# Mutating a nanobody against a DUF6881 protein

The target was a DUF6881 domain-containing protein from the Rhizobium/Agrobacterium group, and the sequence used may be just one domain of it.

Target sequence: MRYVRVIWKINKPQHPVEILTEIDESNMETRKVHIFPDAHRERADAQKHEADTELSYEPFPSIDQINEDPQFVASNMSKDEFEREWNAS

Starting nanobody: EVQLVESGGGLVQAGGSLRLFCAASGFTFSDYDMAWLRQAPGKRREWVAYIYNDGDTFYADSVRDRFTISRDNAKNTVSLQMNSLKPEDTAIYFCAARRAGPYAIRPGIEGLEHWGQGTQVTVSS

In silico complex, binder last:
């Protein structure tokens, strides 16, 4: 498992400002946290999702590919940091 | 069936202007963010301009102040006005779309869900 934080620089109520993704060895999303401008969070995994947030069934792009688009800033994050955000209220 | 069809490409002298159009069908246009991307020979596809479903825009630094993206939700069209064209603007230009909102977002260019077939722009020196 690897964990990626993506900051989306455009701040709009219907778009998350941060996207935190857990990614398996097949490069597929397994858990996701969307953090919105008002700080609320929406989560998704294979069994269920909150609101409209969903897992993609397409391979996750590389950090380098994401960073080619200046709207986004992607970096690796730790498992512990992801778990804190996944369990936050 | 979702379709994005580009038009308006062609040959133009350096310093000239072109206007590209993208006609969209098969989805609720006002629910989508739209983009123009380009691919020069031997290079990777790169983004050029974004227009969000609310009309806000975002441009690559290389085209800022020369290109203007706009949308007409009544006609389901996106356009790209290209001024002060340079030989390095030579590329195939693609229209692309992403559903606005959280849903199954994939970040970056790889997250664009629908693509046109492209229109060639050639800028001669």

The site spanned strands, loops and part of a helix, mixing hydrophobic target residues such as W8, F60 and F72 with charged ones such as K12, D52, E54 and E68. Numbering ran sequentially along each chain, not by an antibody scheme.

All structures and binding effects here were computed, and none was measured. Each step mutated the best design so far, called the parent sequence.

## Step 1: Y50I and E110R

Binder Y50 in CDR2 rested against target Q71, and binder E110 in CDR3 against target P61. Together, Y50I and E110R were expected to hurt binding badly. The variant could not be placed reliably, so no contacts showed which mutation was responsible, and both were dropped.

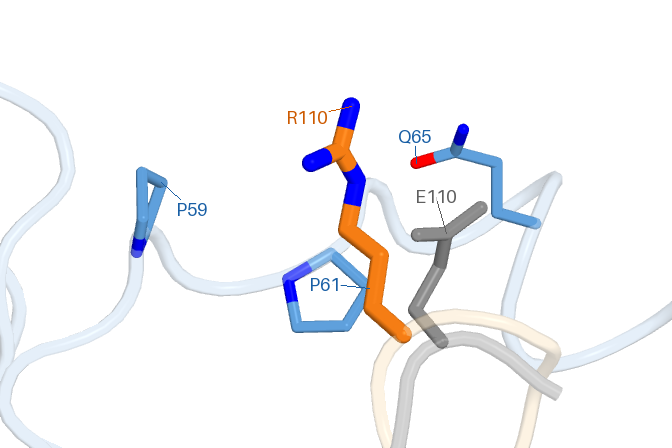
E110R overlaid on the parent's pose, with the old side chain gray, the new one orange, and target P59, P61 and Q65 blue. Throughout, dashed lines are the polar contacts of just the one model drawn; the discussion ignores those that don't recur across predictions.

## Step 2: D56W and I109K

Binder D56 formed a salt bridge with target K12, while binder I109 only grazed target D69. D56W with I109K was expected to hurt, leaving the parent sequence unchanged.

The tryptophan still touched target K12, and the lysine paired with target E68. However, the bridge to K12 disappeared, as did backbone hydrogen bonds from binder Y103 to target D52 and E54. Those losses may have outweighed the new charge pair.

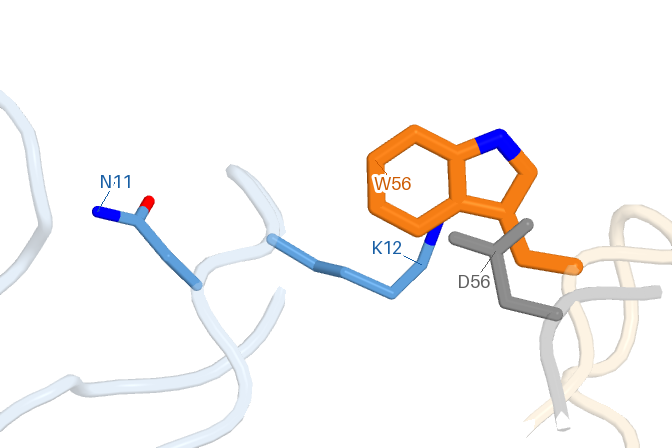
D56W beside target N11 and K12.

## Step 3: D33S and G108S

In CDR1, binder D33 hydrogen-bonded to target H15, and in CDR3, G108 lightly brushed target D69 and F72. The prediction was that D33S plus G108S would hurt severely, and neither was kept. With no dependable binding geometry, the cause stayed unclear.

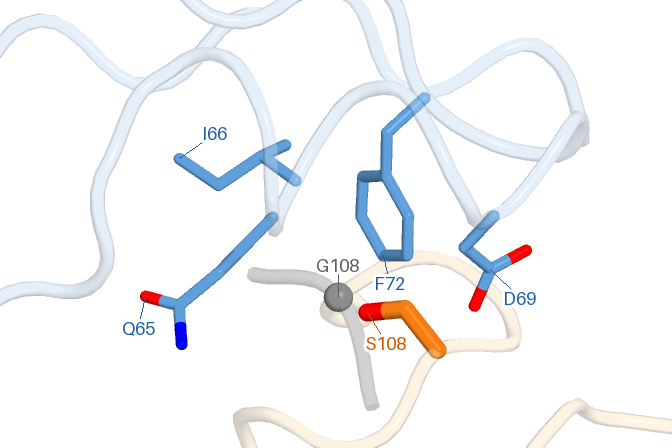
G108S overlaid on the parent's pose, near target Q65, I66, D69 and F72.

## Step 4: Y52H and A104Y

Binder Y52 lay against target I10 and K12 and hydrogen-bonded to target Q71, while binder A104 met target E54 and S56. Combining Y52H and A104Y was expected to hurt, so the parent sequence stood.

The histidine kept the hydrogen bond and touched target W8 and I10, and the new tyrosine touched target S56. Hydrogen bonds to target Q14 and H15 were lost elsewhere, suggesting a poorer fit along that loop.

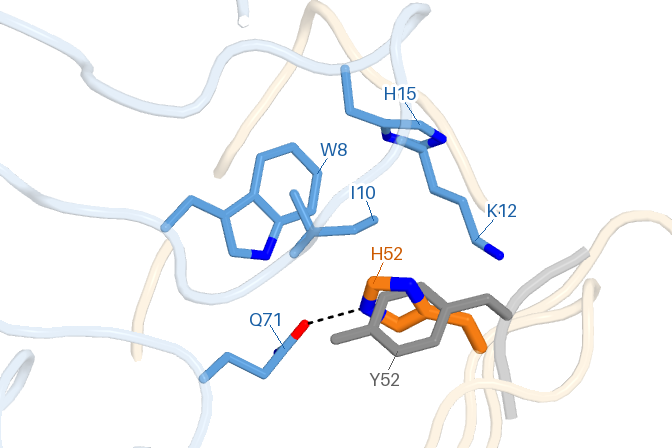
Y52H among target W8, I10, K12, H15 and Q71.

## Step 5: D54W

Binder D54 in CDR2 leaned on target K12 and made a salt bridge with it. D54W was expected to hurt a great deal and was not retained. No trustworthy complex emerged. Losing the charge may have mattered, or the bulky indole may have lacked room among its neighbors in this sequence.

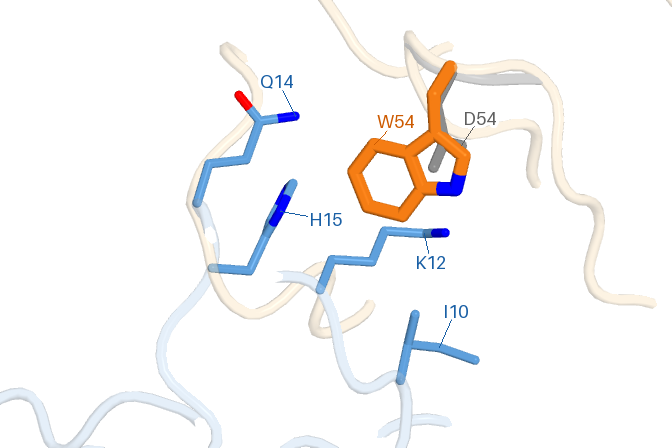
D54W overlaid on the parent's pose, with target I10, K12, Q14 and H15.

## Step 6: F58N and I109E

Binder F58 in CDR2 covered target P70 and Q71, and binder I109 just reached target D69. F58N and I109E were together expected to hurt heavily and were discarded.

The variant's placement was uncertain. Removing an aromatic face from a proline and putting a carboxylate near an aspartate were both plausible costs, but they could not be separated.

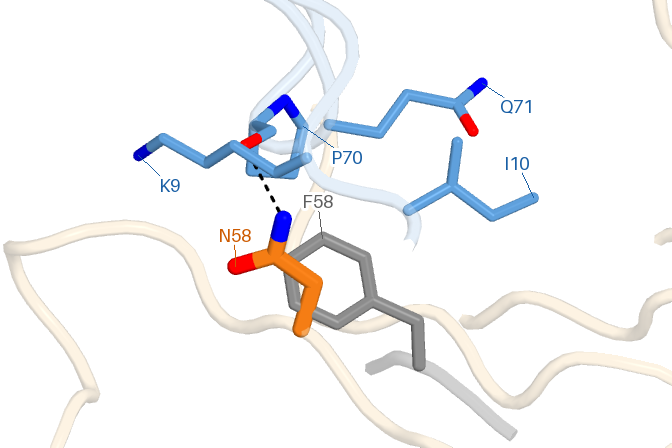
F58N near target K9, I10, P70 and Q71.

## Step 7: A104D and R106Y

In CDR3, A104 contacted target E54 and S56. Binder R106 lay along target S56 and E58 and hydrogen-bonded to the backbone of target P59. A104D with R106Y was expected to hurt greatly, and the parent sequence remained.

The nanobody shifted, the aspartate sat close to target E29, and the tyrosine found no lasting partner. Adding negative charge while removing positive charge probably suited this acidic surface poorly.

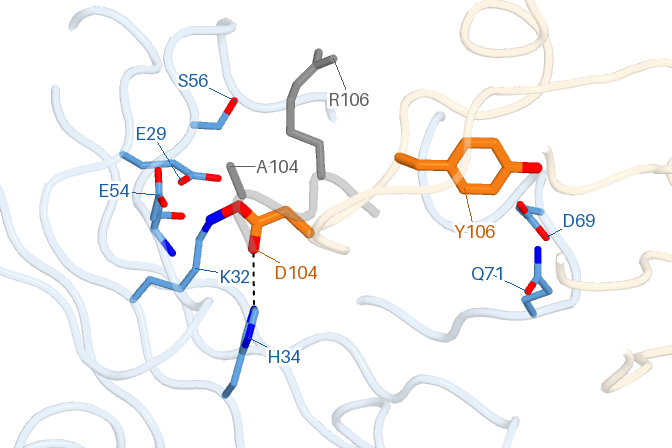
R106Y and A104D with target residues including E29, K32, E54 and S56.

## Step 8: P107F

Binder P107 in CDR3 sat against a hydrophobic patch made of target V6, F60, I66 and F72. P107F was expected to help, and it entered the parent sequence.

Phenylalanine kept those partners and also reached target I19 and P61. The larger ring likely filled the patch more completely, burying more nonpolar surface. Elsewhere, binder W47 gained contact with target E68 and binder Y52 gained a hydrogen bond to target W8. The hydrogen bonds to target Q14 and H15 were lost, so they were apparently dispensable here.

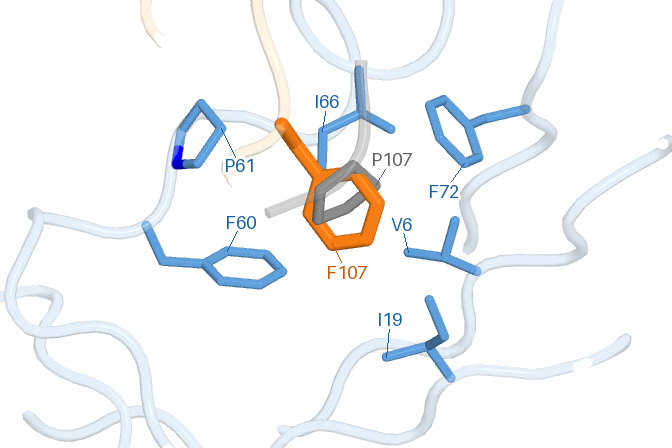
P107F among target V6, I19, F60, P61, I66 and F72.

## Step 9: Y103T and E110D

In the new parent sequence, Y103 touched target D52, and binder E110 had no consistent partner. Y103T and E110D were expected to make little difference and were not adopted. Threonine still touched target D52 and the aspartate stayed unengaged, suggesting that the aromatic ring at binder position 103 contributed little.

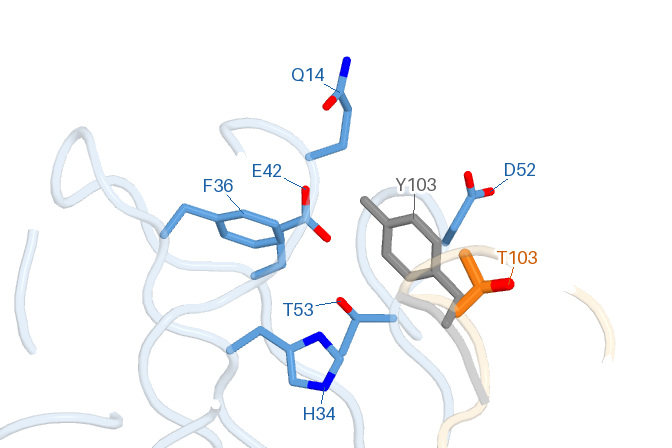
Y103T with target residues including F36, E42, D52 and T53.

## Step 10: Y50N and Y103I

Binder Y50 pressed against target Q71, and binder Y103 against target D52. Introducing Y50N and Y103I was expected to hurt, so both were set aside.

Isoleucine preserved the contact with target D52, while asparagine traded the Q71 contact for a hydrogen bond to target D69. Contacts with target I10 and H15 also lapsed. The small amide may have been a poor substitute for the ring, although it was never tested alone.

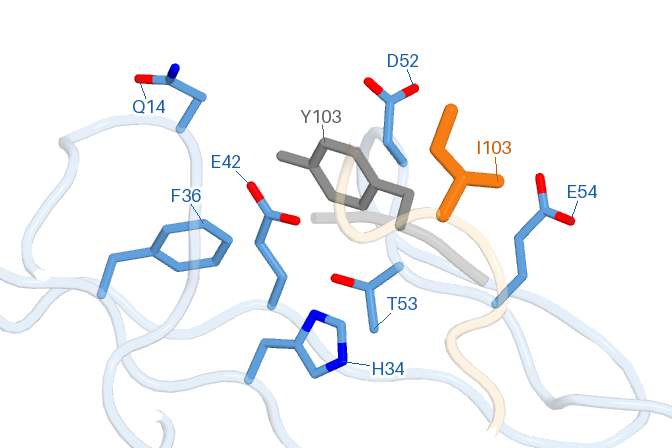
Y103I with target residues including D52, T53 and E54.

## Step 11: Y52W and Y59T

Binder Y52 now hydrogen-bonded to target W8 and Q71 and lay against target I10 and Q71. Binder Y59 only skimmed target P70. Y52W plus Y59T was expected to hurt sharply and went no further. No reliable pose was found, so crowding by the tryptophan and loss of the hydrogen bonds were only possible explanations.

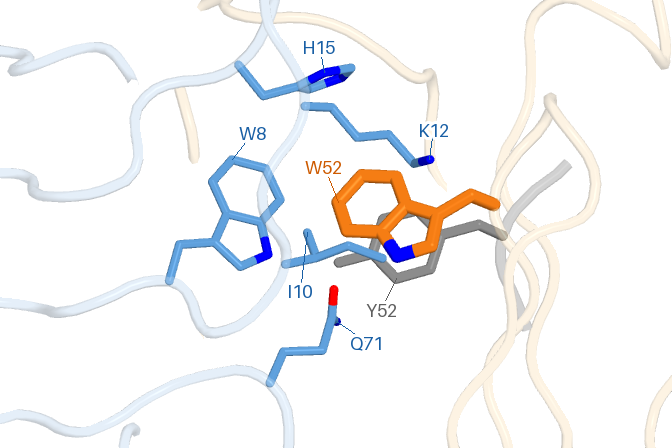
Y52W beside target W8, I10, K12, H15 and Q71.

## Step 12: P102Y and Y103R

In CDR3, P102 contacted target W8, Q14 and H15, and binder Y103 contacted target D52. P102Y and Y103R were expected to help, and both were carried forward.

The new tyrosine spread across target W8, P16, H34, F36, D52 and T53 and hydrogen-bonded to target E42. The arginine formed salt bridges with target D52 and E54. Both looked chemically well matched: a ring with a polar tip in a partly aromatic hollow, and a positive charge beside an acidic loop. Their shares of the gain were not isolated.

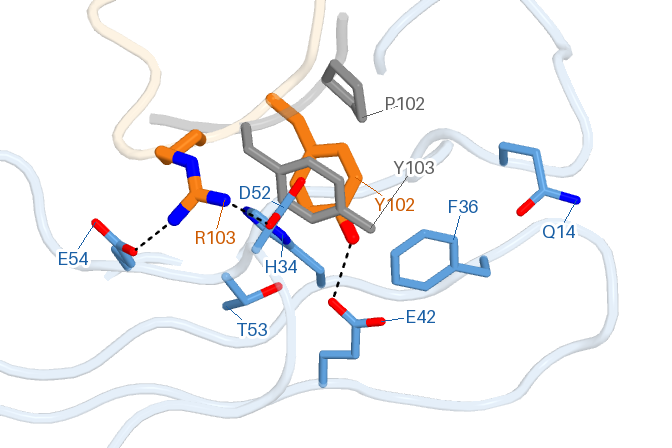
P102Y and Y103R with target residues including H34, F36, E42, D52 and E54.

## Step 13: Y59L and Y102L

Binder Y59 had marginal contact with target P70, while binder Y102 held its broad footprint around target W8, H34 and F36. Y59L with Y102L was expected to hurt, and the tyrosines stayed.

Binder L59 remained peripheral, but L102 merely brushed target Q14, H15 and P16. Losing the ring's packing and its hydrogen bond to target E42 seemed the likelier cause.

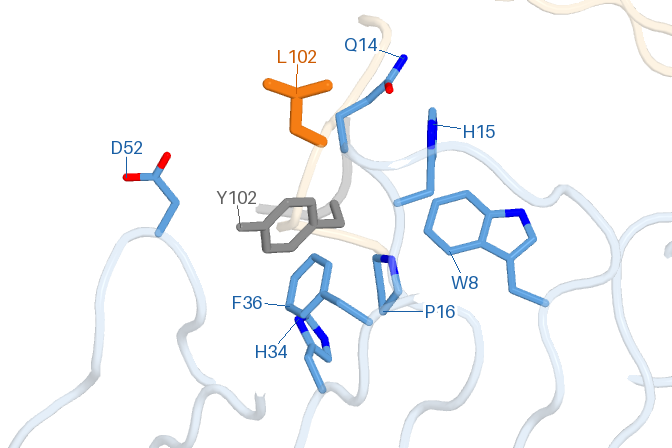
Y102L with target residues including W8, P16, H34 and F36.

## Step 14: R103K and A104T

Binder R103 formed salt bridges with target D52 and E54, and binder A104 sat at the fringe of that same loop. R103K and A104T were expected neither to help nor to hurt appreciably, so the parent sequence was kept.

Lysine touched both acids but bridged only to target E54, and threonine made no persistent contact. The bridge to target D52 appeared to be optional.

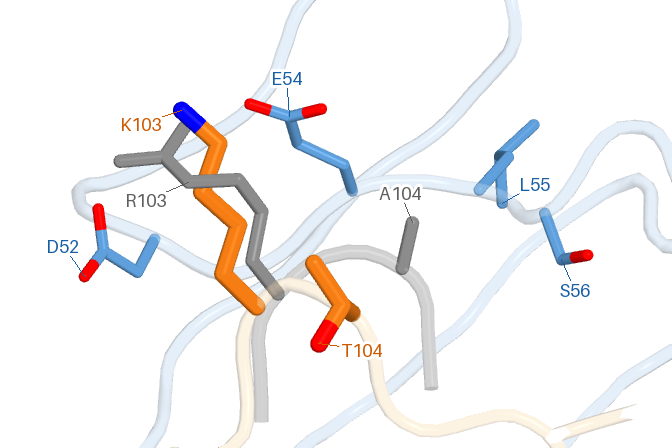
R103K and A104T beside target D52, E54, L55 and S56.

## Step 15: Y52W and F58Y

Binder Y52 hydrogen-bonded to target W8 and Q71 and touched target I10, K12 and Q71. Binder F58 lay over target K9, I10, P70 and Q71. The pairing of Y52W and F58Y was expected to hurt and was dropped.

Tryptophan still met target I10 and K12 but made neither hydrogen bond, and the new tyrosine kept only target P70 and Q71. Binder Y102 also lost contact with target W8. Enlarging both side chains may have disturbed the fit.

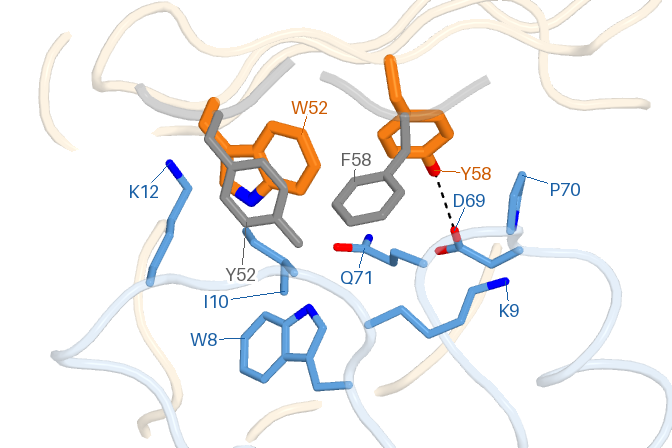
Y52W and F58Y with target residues including W8, I10, K12, P70 and Q71.

## Step 16: R103H and A104Y

Binder R103 was still paired with target D52 and E54, with binder A104 loosely alongside. For R103H plus A104Y, essentially no change in binding was expected, and neither was taken up.

Histidine hydrogen-bonded to target E54 and the backbone of target D52, perhaps compensating for the lost salt bridges. The tyrosine did not settle against the target.

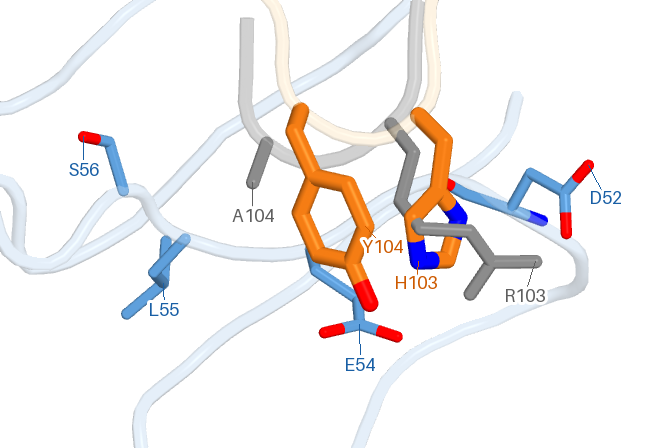
R103H and A104Y near target D52, E54, L55 and S56.

## Step 17: Y52N and D54W

Binder Y52 hydrogen-bonded to target W8 and Q71 while touching target I10, K12 and Q71, and binder D54 bridged to target K12. Y52N with D54W was expected to help, and the variant became the parent sequence.

Asparagine only grazed target I10, while tryptophan lay against target I10, K12 and H15. D54W alone had been expected to hurt greatly in step 5, so shrinking binder residue 52 may have made room for the indole to take over that surface. This remained an inference, because CDR3 had also changed in between and Y52N was never tried alone.

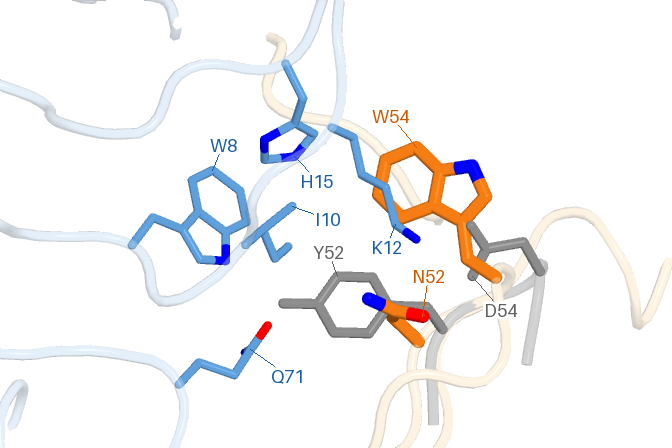
Y52N and D54W among target W8, I10, K12, H15 and Q71.

## The final design and what the target favored

The best design carried Y52N, D54W, P102Y, Y103R and P107F. Together they were expected to help greatly relative to the start, and the interface was predicted with confidence.

Final sequence: EVQLVESGGGLVQAGGSLRLFCAASGFTFSDYDMAWLRQAPGKRREWVAYINNWGDTFYADSVRDRFTISRDNAKNTVSLQMNSLKPEDTAIYFCAARRAGYRAIRFGIEGLEHWGQGTQVTVSS

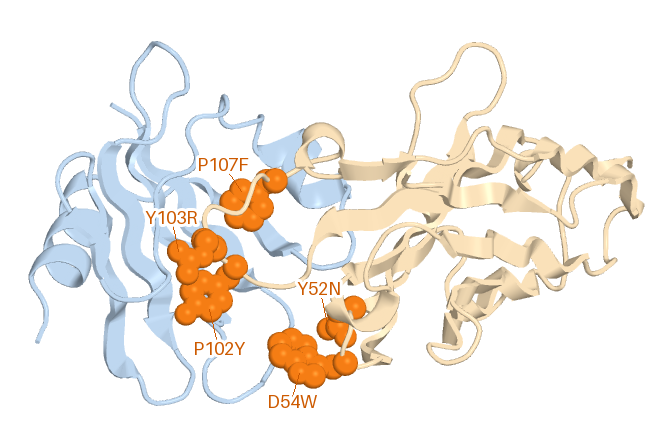
The final complex, with the target pale blue, the binder pale orange and side chains that differ from the start as orange spheres.

The predictions favored aromatic anchors in CDR3: F107 in the hydrophobic patch around target V6, I19, F60 and F72, and Y102 against target W8, H34 and F36 with a hydrogen bond to target E42. Binder R44, R103 and R106 supplied positive charge opposite target E68, D52/E54 and E58, respectively. Binder position 103 was fairly tolerant, with variants carrying lysine or histidine faring about as well as arginine.

Outside CDR3, the favored design kept binder W47, Y50 and F58 as aromatic cover around target P70 and Q71. Against the target's K12 loop, it retained acidic D56 and combined a large W54 with a small N52.

The predictions argued against making binder positions 104 and 106 more negative, removing the rings at 50, 58 or 102, putting tryptophan at 52, or adding W54 while Y52 remained. Most of those warnings came from paired mutations, so they applied most firmly to the combinations tried.